# Design review: a minibinder against a Bacteroidota LuxR family transcriptional regulator

Target sequence: MNAISIVIADAQHLIRAGLRHLVSQDGRFQVIGEASDEDDLRQKLSALQPDVVILDYDQEGAFSISTINRLKKQHPNVRIMVMSDDDEKERIYKVLQLGVNGFLTKGCGEEEVFDAIKATAKGEKLFCTRVLDYLLEKSFPEQQQKPAERESVSCGPTPLSPREIEIVRHIARGLIAKEIASELNLSTHTIYTHRKNIMKKLNLSSASELILYAVDIGIVDGRQIPS

Starting binder sequence: SAEILKMIASSLINSRRIPVDLINRLVRAVAQYEPKMSREEQLEVLRMLVRVGKKYSGTLSIRVALRLSELRLREVEQ

A model of the two together, with the target as the first chain:
Amino acid sequence: MNAISIVIADAQHLIRAGLRHLVSQDGRFQVIGEASDEDDLRQKLSALQPDVVILDYDQEGAFSISTINRLKKQHPNVRIMVMSDDDEKERIYKVLQLGVNGFLTKGCGEEEVFDAIKATAKGEKLFCTRVLDYLLEKSFPEQQQKPAERESVSCGPTPLSPREIEIVRHIARGLIAKEIASELNLSTHTIYTHRKNIMKKLNLSSASELILYAVDIGIVDGRQIPS
Amino acid sequence: SAEILKMIASSLINSRRIPVDLINRLVRAVAQYEPKMSREEQLEVLRMLVRVGKKYSGTLSIRVALRLSELRLREVEQ
């Protein structure tokens, strides 16, 4: 089994020395070169053809975001893992759009560094929590829902009221709204309103999804799942 | 976009731990946006979410949502 070959690209010699020491303790990895600026890095990539480059692009005079673009064009098989403390969101987004496989801060633990190197070598992704939070906020902003600012507190492990649980049981048995309304002495309109509220509370899009929710949490005997 | 959802899912699959808040937000984003995607995009995104679900062992409600996403995948495959 061949070790993953790595070139460390960072303008600061102490960072390179620390990363070399950390990574070299693990036989899965081999640091085969280092680079202090973009010209040095390009020469090392041509000569060494590493599996992974660990790069801090945010180093004025040595590396830039454009470094990533040029490396991807000149060496399309090299995978890039970023280690940088850049916290400017638009710059981070641009870097991710260039197709880097990893993005960690320099303060991350050694296990995260090892996991990111492995993911990068396989052409997969691993980003720190801050970057993932940013991606979710930028691309899929949450509506009115604020988990930290909850409107009501449900008793026990389910967010559903006892009445809502009863309605879920009847739906899981395959009863239609008219049948549920008749059994519970409610209007059909009331049943549709409860169902809509239940689906919203559980973030579900179909009745079959609701049935499986109920079975999984033990409301309905799973041996009698209606179709 | 489907590419961003896949990127996030890939990162969670490769993470040593899956934070509850991140997987909750990923599941919500998939549920909200996958119905608006092409069939090919739906398959890609839902398959990645199922892989995340195979790794997640935390909160019951999220495990249920991930199991329901697997059923949704089967619907799209039809």

The site centers on a target loop, Glu124 to Phe127, and the following helix, whose Leu132, Leu135 and Leu136 form a hydrophobic strip leading to Phe140. The target's acidic Glu111, Asp115, Asp133 and Glu137 flank it. The 78-residue binder covers this surface with its first two helices and the loop between them.

All structures and effects on binding are computed, and none has been tested experimentally. Each variant is built on and compared with the incumbent, the best design so far.

## The end of helix 2 and the target loop

The first variant puts phenylalanine in place of Ala31, a binder helix 2 residue with no steady target contact. With this mutation, recognition of the target is predicted to improve, and the variant becomes the incumbent. The ring rests against target Pro157, and the binder shifts, bringing its Leu22 to target Leu136 and its Leu60 to target Glu209. The gain may owe as much to the new pose as to the ring.

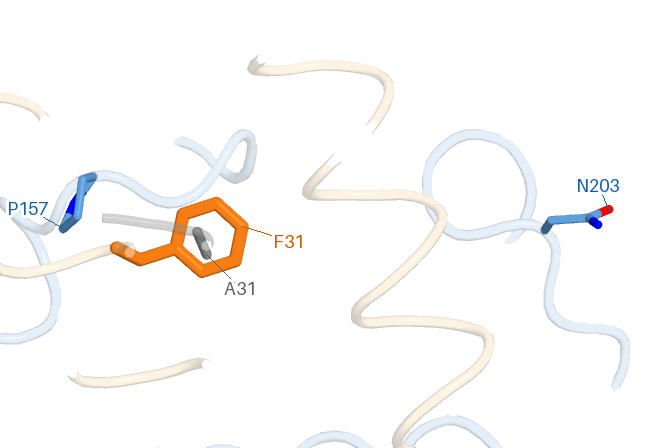
Binder Ala31 (gray) and its replacement phenylalanine (orange) appear with target Pro157 and Asn203 (blue). Only one of the repeated predictions is pictured each time, with dashes for its possible hydrogen bonds; a bond that most other predictions lack is treated as absent in the text.

The binder is altered by glycine in place of neighboring Gln32, which grazes target Pro157. Its modeled grip stays about the same, and the incumbent stands. Gly32 brushes target Gln143, while a shift moves binder Phe31 from target Pro157 to Ser208. The glutamine seems to contribute little.

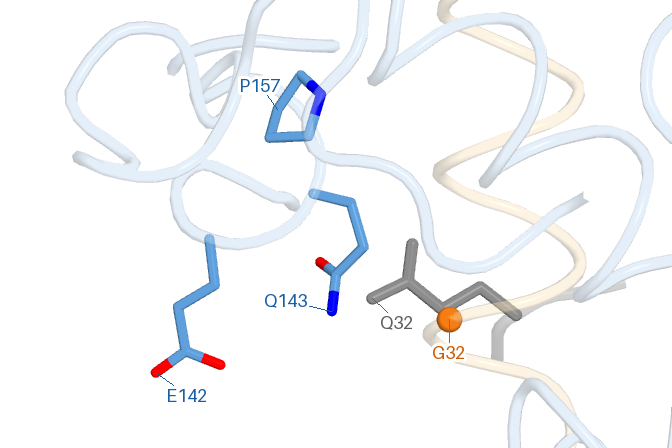
Glycine in place of binder Gln32 is shown with target Glu142, Gln143 and Pro157.

Glutamate in place of binder Met7, which lies on target Lys125 and Phe127 from helix 1, comes with leucine in place of Phe31, the partner of target Pro157. With both introduced, predicted affinity falls. Glu7 forms a salt bridge with target Lys125 but leaves Phe127, and Leu31 only skims target Ser208. Lost nonpolar packing at either position could be responsible.

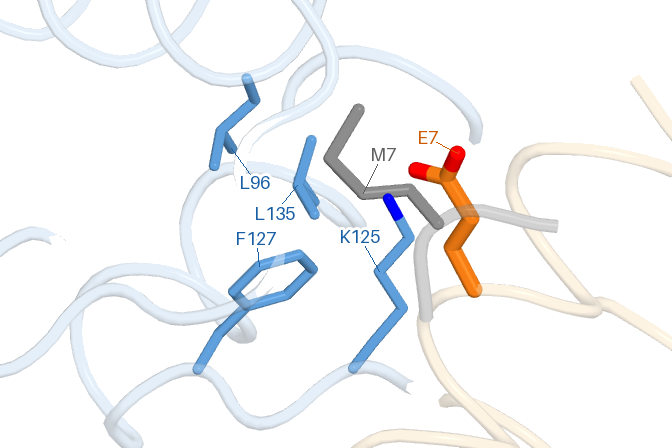
Glutamate in place of binder Met7 is shown with target Leu96, Lys125, Phe127 and Leu135.

Leucine in place of Phe31 is next paired with leucine in place of Asn14, a helix 1 residue that touches target Ala119 and Leu126 and hydrogen-bonds to Glu124 and the Lys125 backbone. Should both be made, recognition is expected to deteriorate. In a shifted pose, Leu31 meets target Ser208, and Leu14 lies on target Glu124 and Leu126 without those bonds. Binder Ser10 also loses its bond to the loop. The polar losses plausibly matter, though neither mutation is isolated.

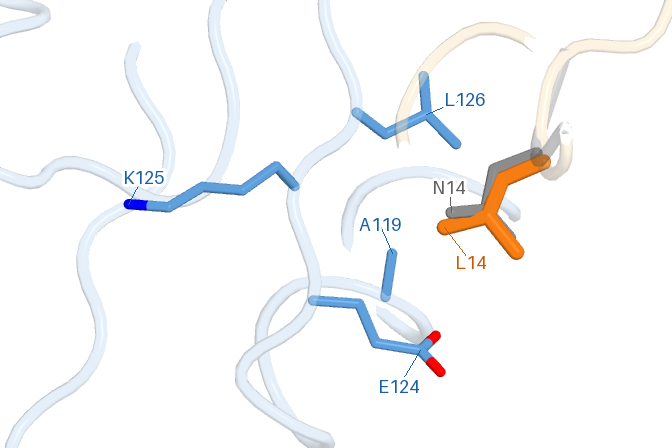
Leucine in place of binder Asn14 is overlaid in the new pose, with target Ala119, Glu124, Lys125 and Leu126.

## Along the hydrophobic strip

The binder takes tyrosine in place of Ala29, which sits in helix 2 against target Phe140. Its predicted grip loosens greatly. Tyr29 reaches target Leu136 as well as Phe140, but binder Phe31, Leu60 and Ser61 lose contacts with target Pro157, Leu212 and Asp216, respectively. The bulky ring probably keeps the binder from seating closely.

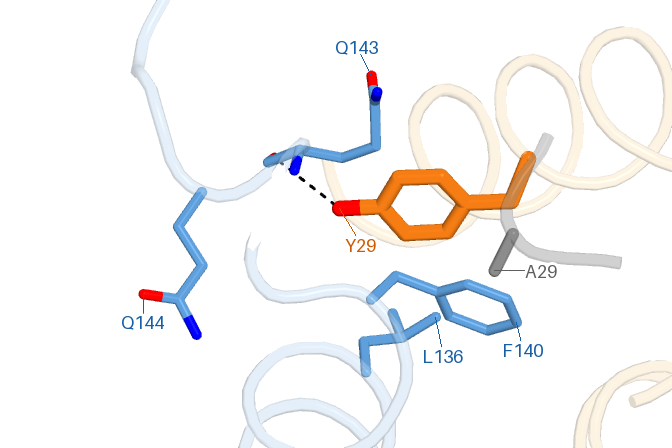
Tyrosine in place of binder Ala29 is shown with target Leu136, Phe140, Gln143 and Gln144.

Phenylalanine in place of Leu12, a helix 1 residue just reaching target Leu132, accompanies alanine in place of Phe31, which rests on target Pro157. Computed affinity holds roughly steady, and neither is kept. The pose shifts, with Phe12 against target Leu132 and Ala31 against target Ser208. The new ring may offset the loss of the old one, but their separate effects are unknown.

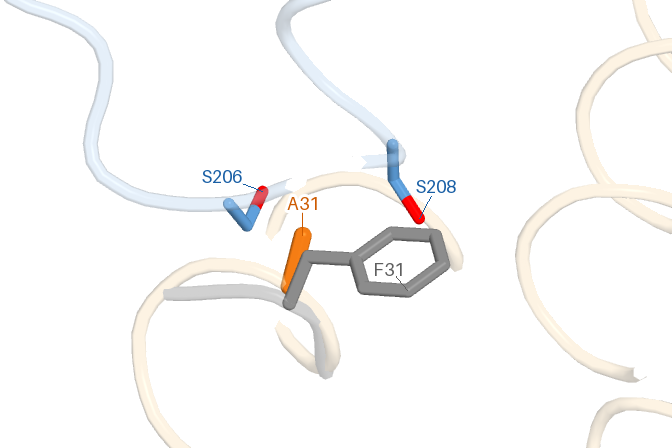
Alanine in place of binder Phe31 is overlaid in the new pose, with target Ser206 and Ser208.

Binder Ile8, in helix 1, nestles among target Leu132, Leu135 and Leu136. Should phenylalanine stand in its place, recognition is predicted to deteriorate. Phe8 keeps target Leu132 and Leu136 but loses Leu135, and binder Leu68 parts from target Leu202 and Tyr213. A branched aliphatic side chain seems to fit these leucines better than a flat ring.

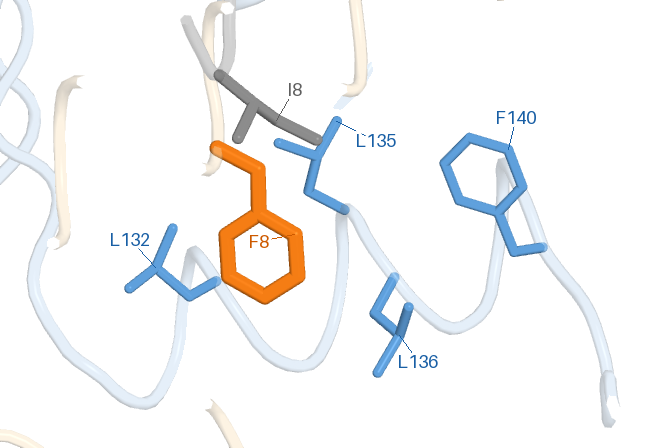
Phenylalanine in place of binder Ile8 is shown with target Leu132, Leu135, Leu136 and Phe140.

The binder is altered by aspartate in place of Arg25, a helix 2 residue that salt-bridges target Asp133 and lies along Leu136. Its modeled grip is much looser. The pose shifts, and Asp25 makes only glancing contact with target Leu136 and Gln143 to Gln145. The likely cost is a lost salt bridge, compounded by negative charge near an acidic surface.

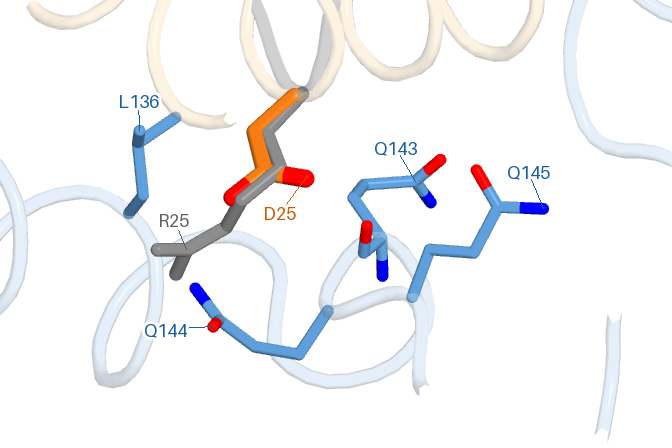
Aspartate in place of binder Arg25 is overlaid in the new pose, with target Leu136, Gln143, Gln144 and Gln145.

Next along helix 2, binder Leu26 scarcely reaches target Leu136. With phenylalanine in place of Leu26, predicted affinity rises, and the mutation joins Phe31 in the incumbent. Phe26 touches the same target residue just as lightly, so the contacts do not explain the gain.

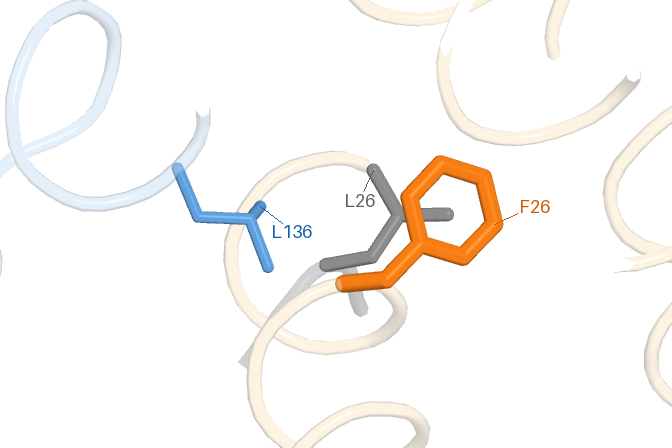
Phenylalanine in place of binder Leu26 is shown with target Leu136.

## The polar contacts and the periphery

Binder Arg16, in the loop after helix 1, salt-bridges target Glu111 and Asp115. With proline in place of Arg16, recognition is expected to worsen. Pro16 rests on target Asp115 and binder Arg17 takes over the bridges, but binder Met7, Ser10 and Asn14 each lose an interaction. Proline's constrained backbone may disturb the seating of helix 1.

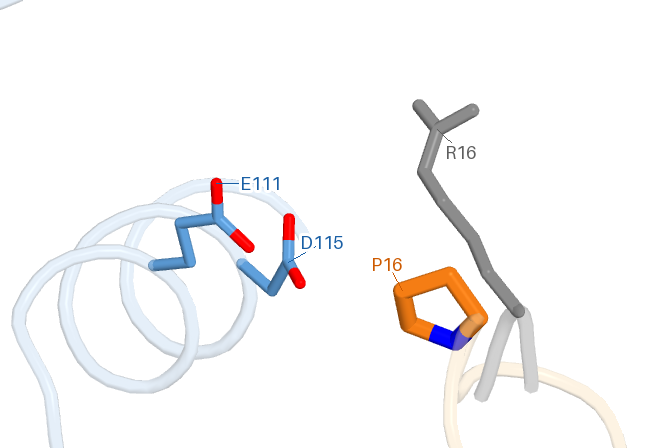
Proline in place of binder Arg16 is shown with target Glu111 and Asp115.

The binder receives phenylalanine in place of Arg25 and isoleucine in place of Arg28, helix 2 residues that pair with target Asp133 and Glu142, respectively. Its computed grip loosens. Phe25 spreads over target Leu136, Glu137, Gln143 and Gln144, while Ile28 grazes target Gln143 and Arg150. Packing apparently fails to replace charge pairing, though each mutation's share is unknown.

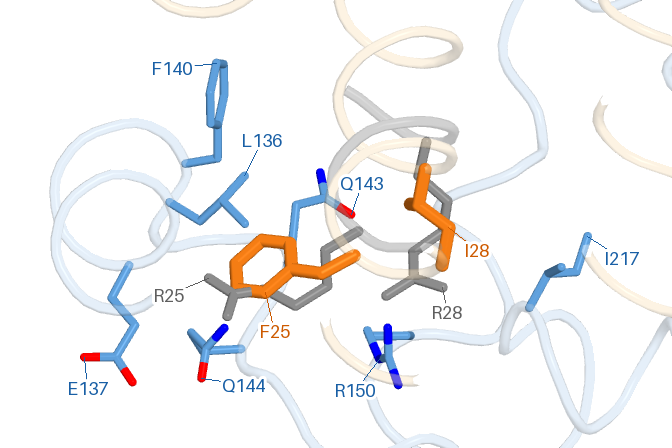
Phenylalanine and isoleucine in place of binder Arg25 and Arg28 are shown with target residues including Leu136, Glu137, Gln143 and Arg150.

Glycine in place of Gln32 returns, now on the Phe26 incumbent, where the glutamine leans on target Pro157. Predicted affinity holds about steady, and the incumbent stays. Gly32 brushes target Gln143. In the shifted pose, binder Arg25 gains hydrogen bonds to target Gln144 while binder Arg28 loses its bridge to target Glu142, changes that may cancel.

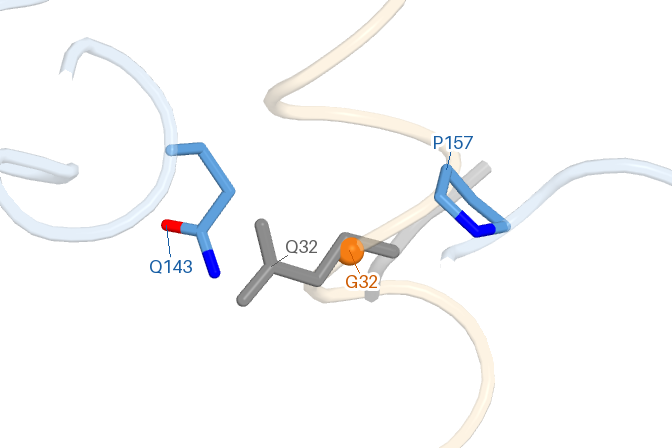
Glycine in place of binder Gln32 is shown with target Gln143 and Pro157.

Binder Thr59 lies in a loop and has no consistent target contact. Should serine take its place, recognition is predicted to continue essentially unaltered, so threonine stays. Ser59 likewise finds no partner, as suits a conservative change outside the contact surface.

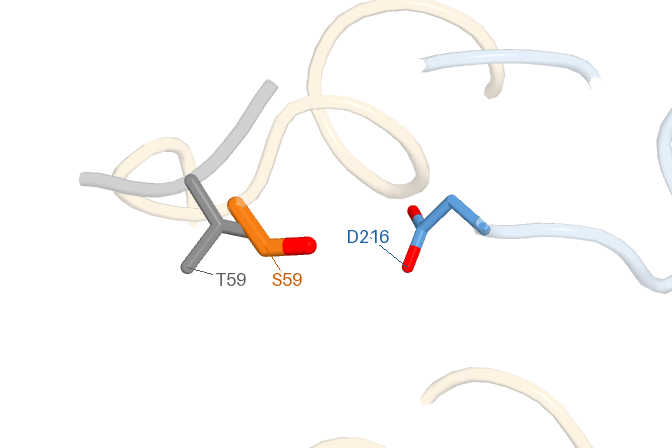
Serine in place of binder Thr59 is shown with target Asp216.

The binder is altered only by valine in place of Asn14, its hydrogen-bonding link to target Glu124 and Lys125. Its modeled grip loosens. Val14 touches target Glu124 and Leu126, but its side chain cannot hydrogen-bond, and binder Ser10 loses its bond to the target Lys125 backbone. Leucine shows the same losses, suggesting that this position needs its polar amide.

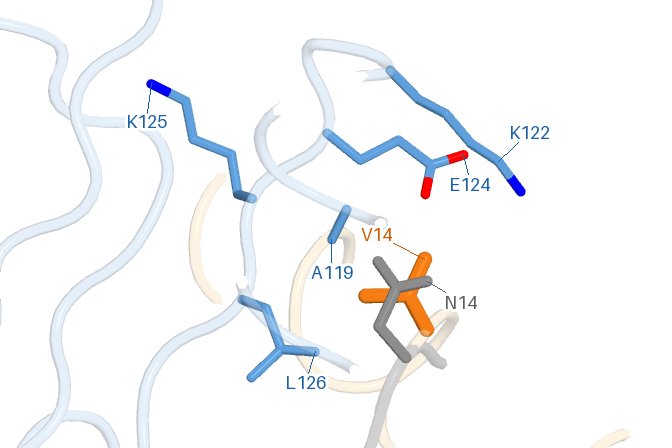
Valine in place of binder Asn14 is shown with target Ala119, Lys122, Glu124, Lys125 and Leu126.

## Helix 4 and the target's C-terminal region

Glycine in place of Gln32, which contacts target Pro157, is combined with glutamate in place of Leu60, which rests on target Glu209 and Leu212 from helix 4. With both introduced, predicted affinity rises, and both enter the incumbent. The pose shifts: Gly32 skims target Gln143, Ser205 and Glu209, Glu60 just reaches target Arg223, and binder Arg25 bonds to target Gln144. Glycine alone is neutral on the same background, which points to Glu60, at least alongside Gly32. Its charge may favor the move away from target Glu209, although it forms no salt bridge.

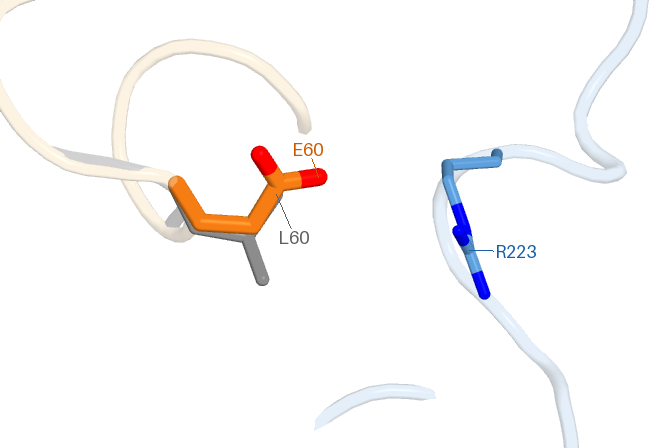
Glutamate in place of binder Leu60 is overlaid in the new pose, with target Arg223.

Glutamine in place of the lightly engaged Gly32 comes with aspartate in place of Leu68, a helix 4 residue set against target Ile211, Leu212 and Ile225. Should both be made, recognition is expected to deteriorate. Neither new residue holds a target contact, the pose shifts, and binder Arg25 loses its bonds to target Glu137 and Gln144. A carboxylate probably suits this hydrophobic patch poorly, but the reversion may also contribute.

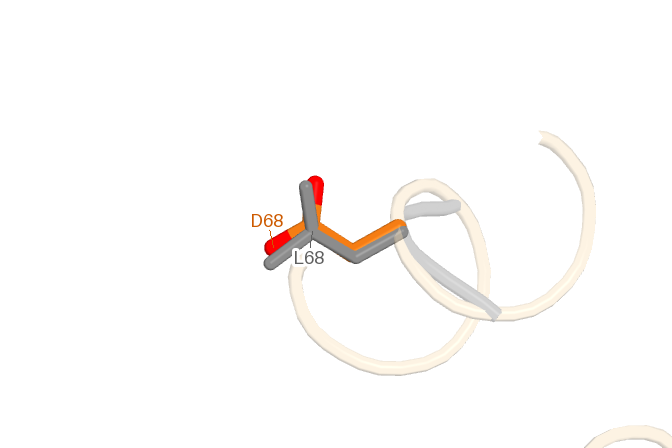
Aspartate in place of binder Leu68 is overlaid in the new pose, with no target residue near enough to draw.

The binder takes valine in place of that same Leu68, together with glutamate in place of Ser11, a helix 1 residue that fits against target Lys125 to Phe127 and Leu132 and bonds to the loop backbone. Its predicted grip loosens greatly. Glu11 salt-bridges target Lys125 and touches Phe127 but loses the backbone bonds, and binder Ile8 and Ser10 also lose contacts. Val68 meets target Ser208 and Ile211. Crowding at the loop is a plausible cause, though it cannot be separated from valine's shorter reach.

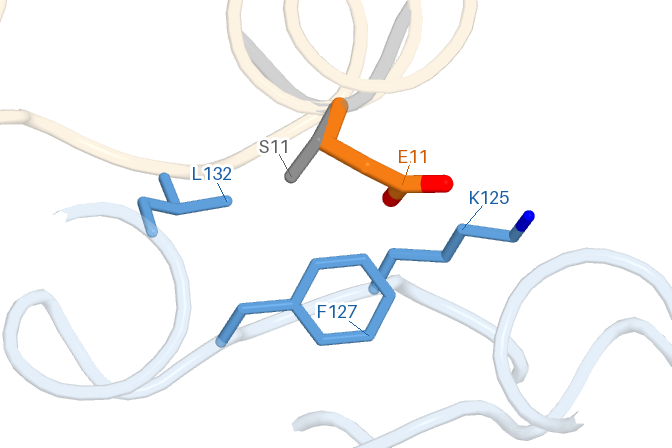
Glutamate in place of binder Ser11 is overlaid in the new pose, with target Lys125, Phe127 and Leu132.

## The interface as a whole

The best design carries Phe26, Phe31, Gly32 and Glu60, and is predicted to bind far better than the start, with a confidently modeled interface.

Its sequence: SAEILKMIASSLINSRRIPVDLINRFVRAVFGYEPKMSREEQLEVLRMLVRVGKKYSGTESIRVALRLSELRLREVEQ

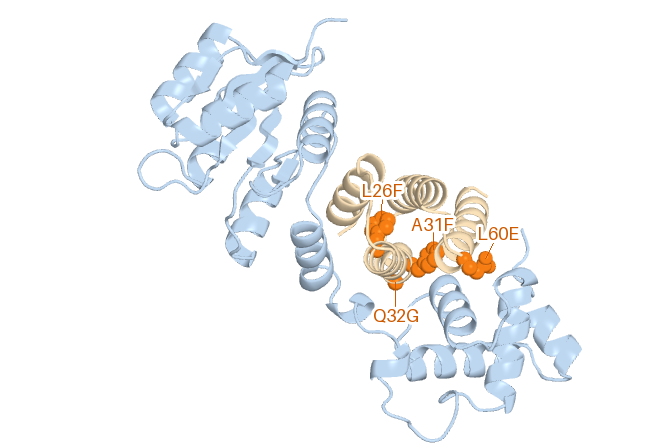
The final complex shows the target in pale blue and the binder in pale orange, with side chains that differ from the start as orange spheres.

The predictions favor a binder whose helix 1 hydrogen-bonds to the target loop through compact polar residues: Ser10, Ser11 and Asn14. Over the hydrophobic strip, they favor a branched aliphatic residue at binder position 8 and a small one at 29, with Met7 and Leu22 adding nonpolar contact nearby. Arginines at binder positions 16 and 25 suit the acidic flanks.

Phenylalanine is favored at binder position 26, for unclear reasons, and at 31, where it ends up against target Ser208, Glu209 and Leu212. Evidence from paired mutations also supports binder Glu60 alongside Gly32, and binder Leu68 on the target's C-terminal hydrophobic patch.

The predictions disfavor aromatic bulk at binder positions 8 and 29, aliphatic residues at 14, proline at 16 and negative charge at 25, and, less certainly, acidic residues at 7, 11 and 68. In these models, a new salt bridge does not rescue a variant that gives up packing or backbone hydrogen bonds at the target loop.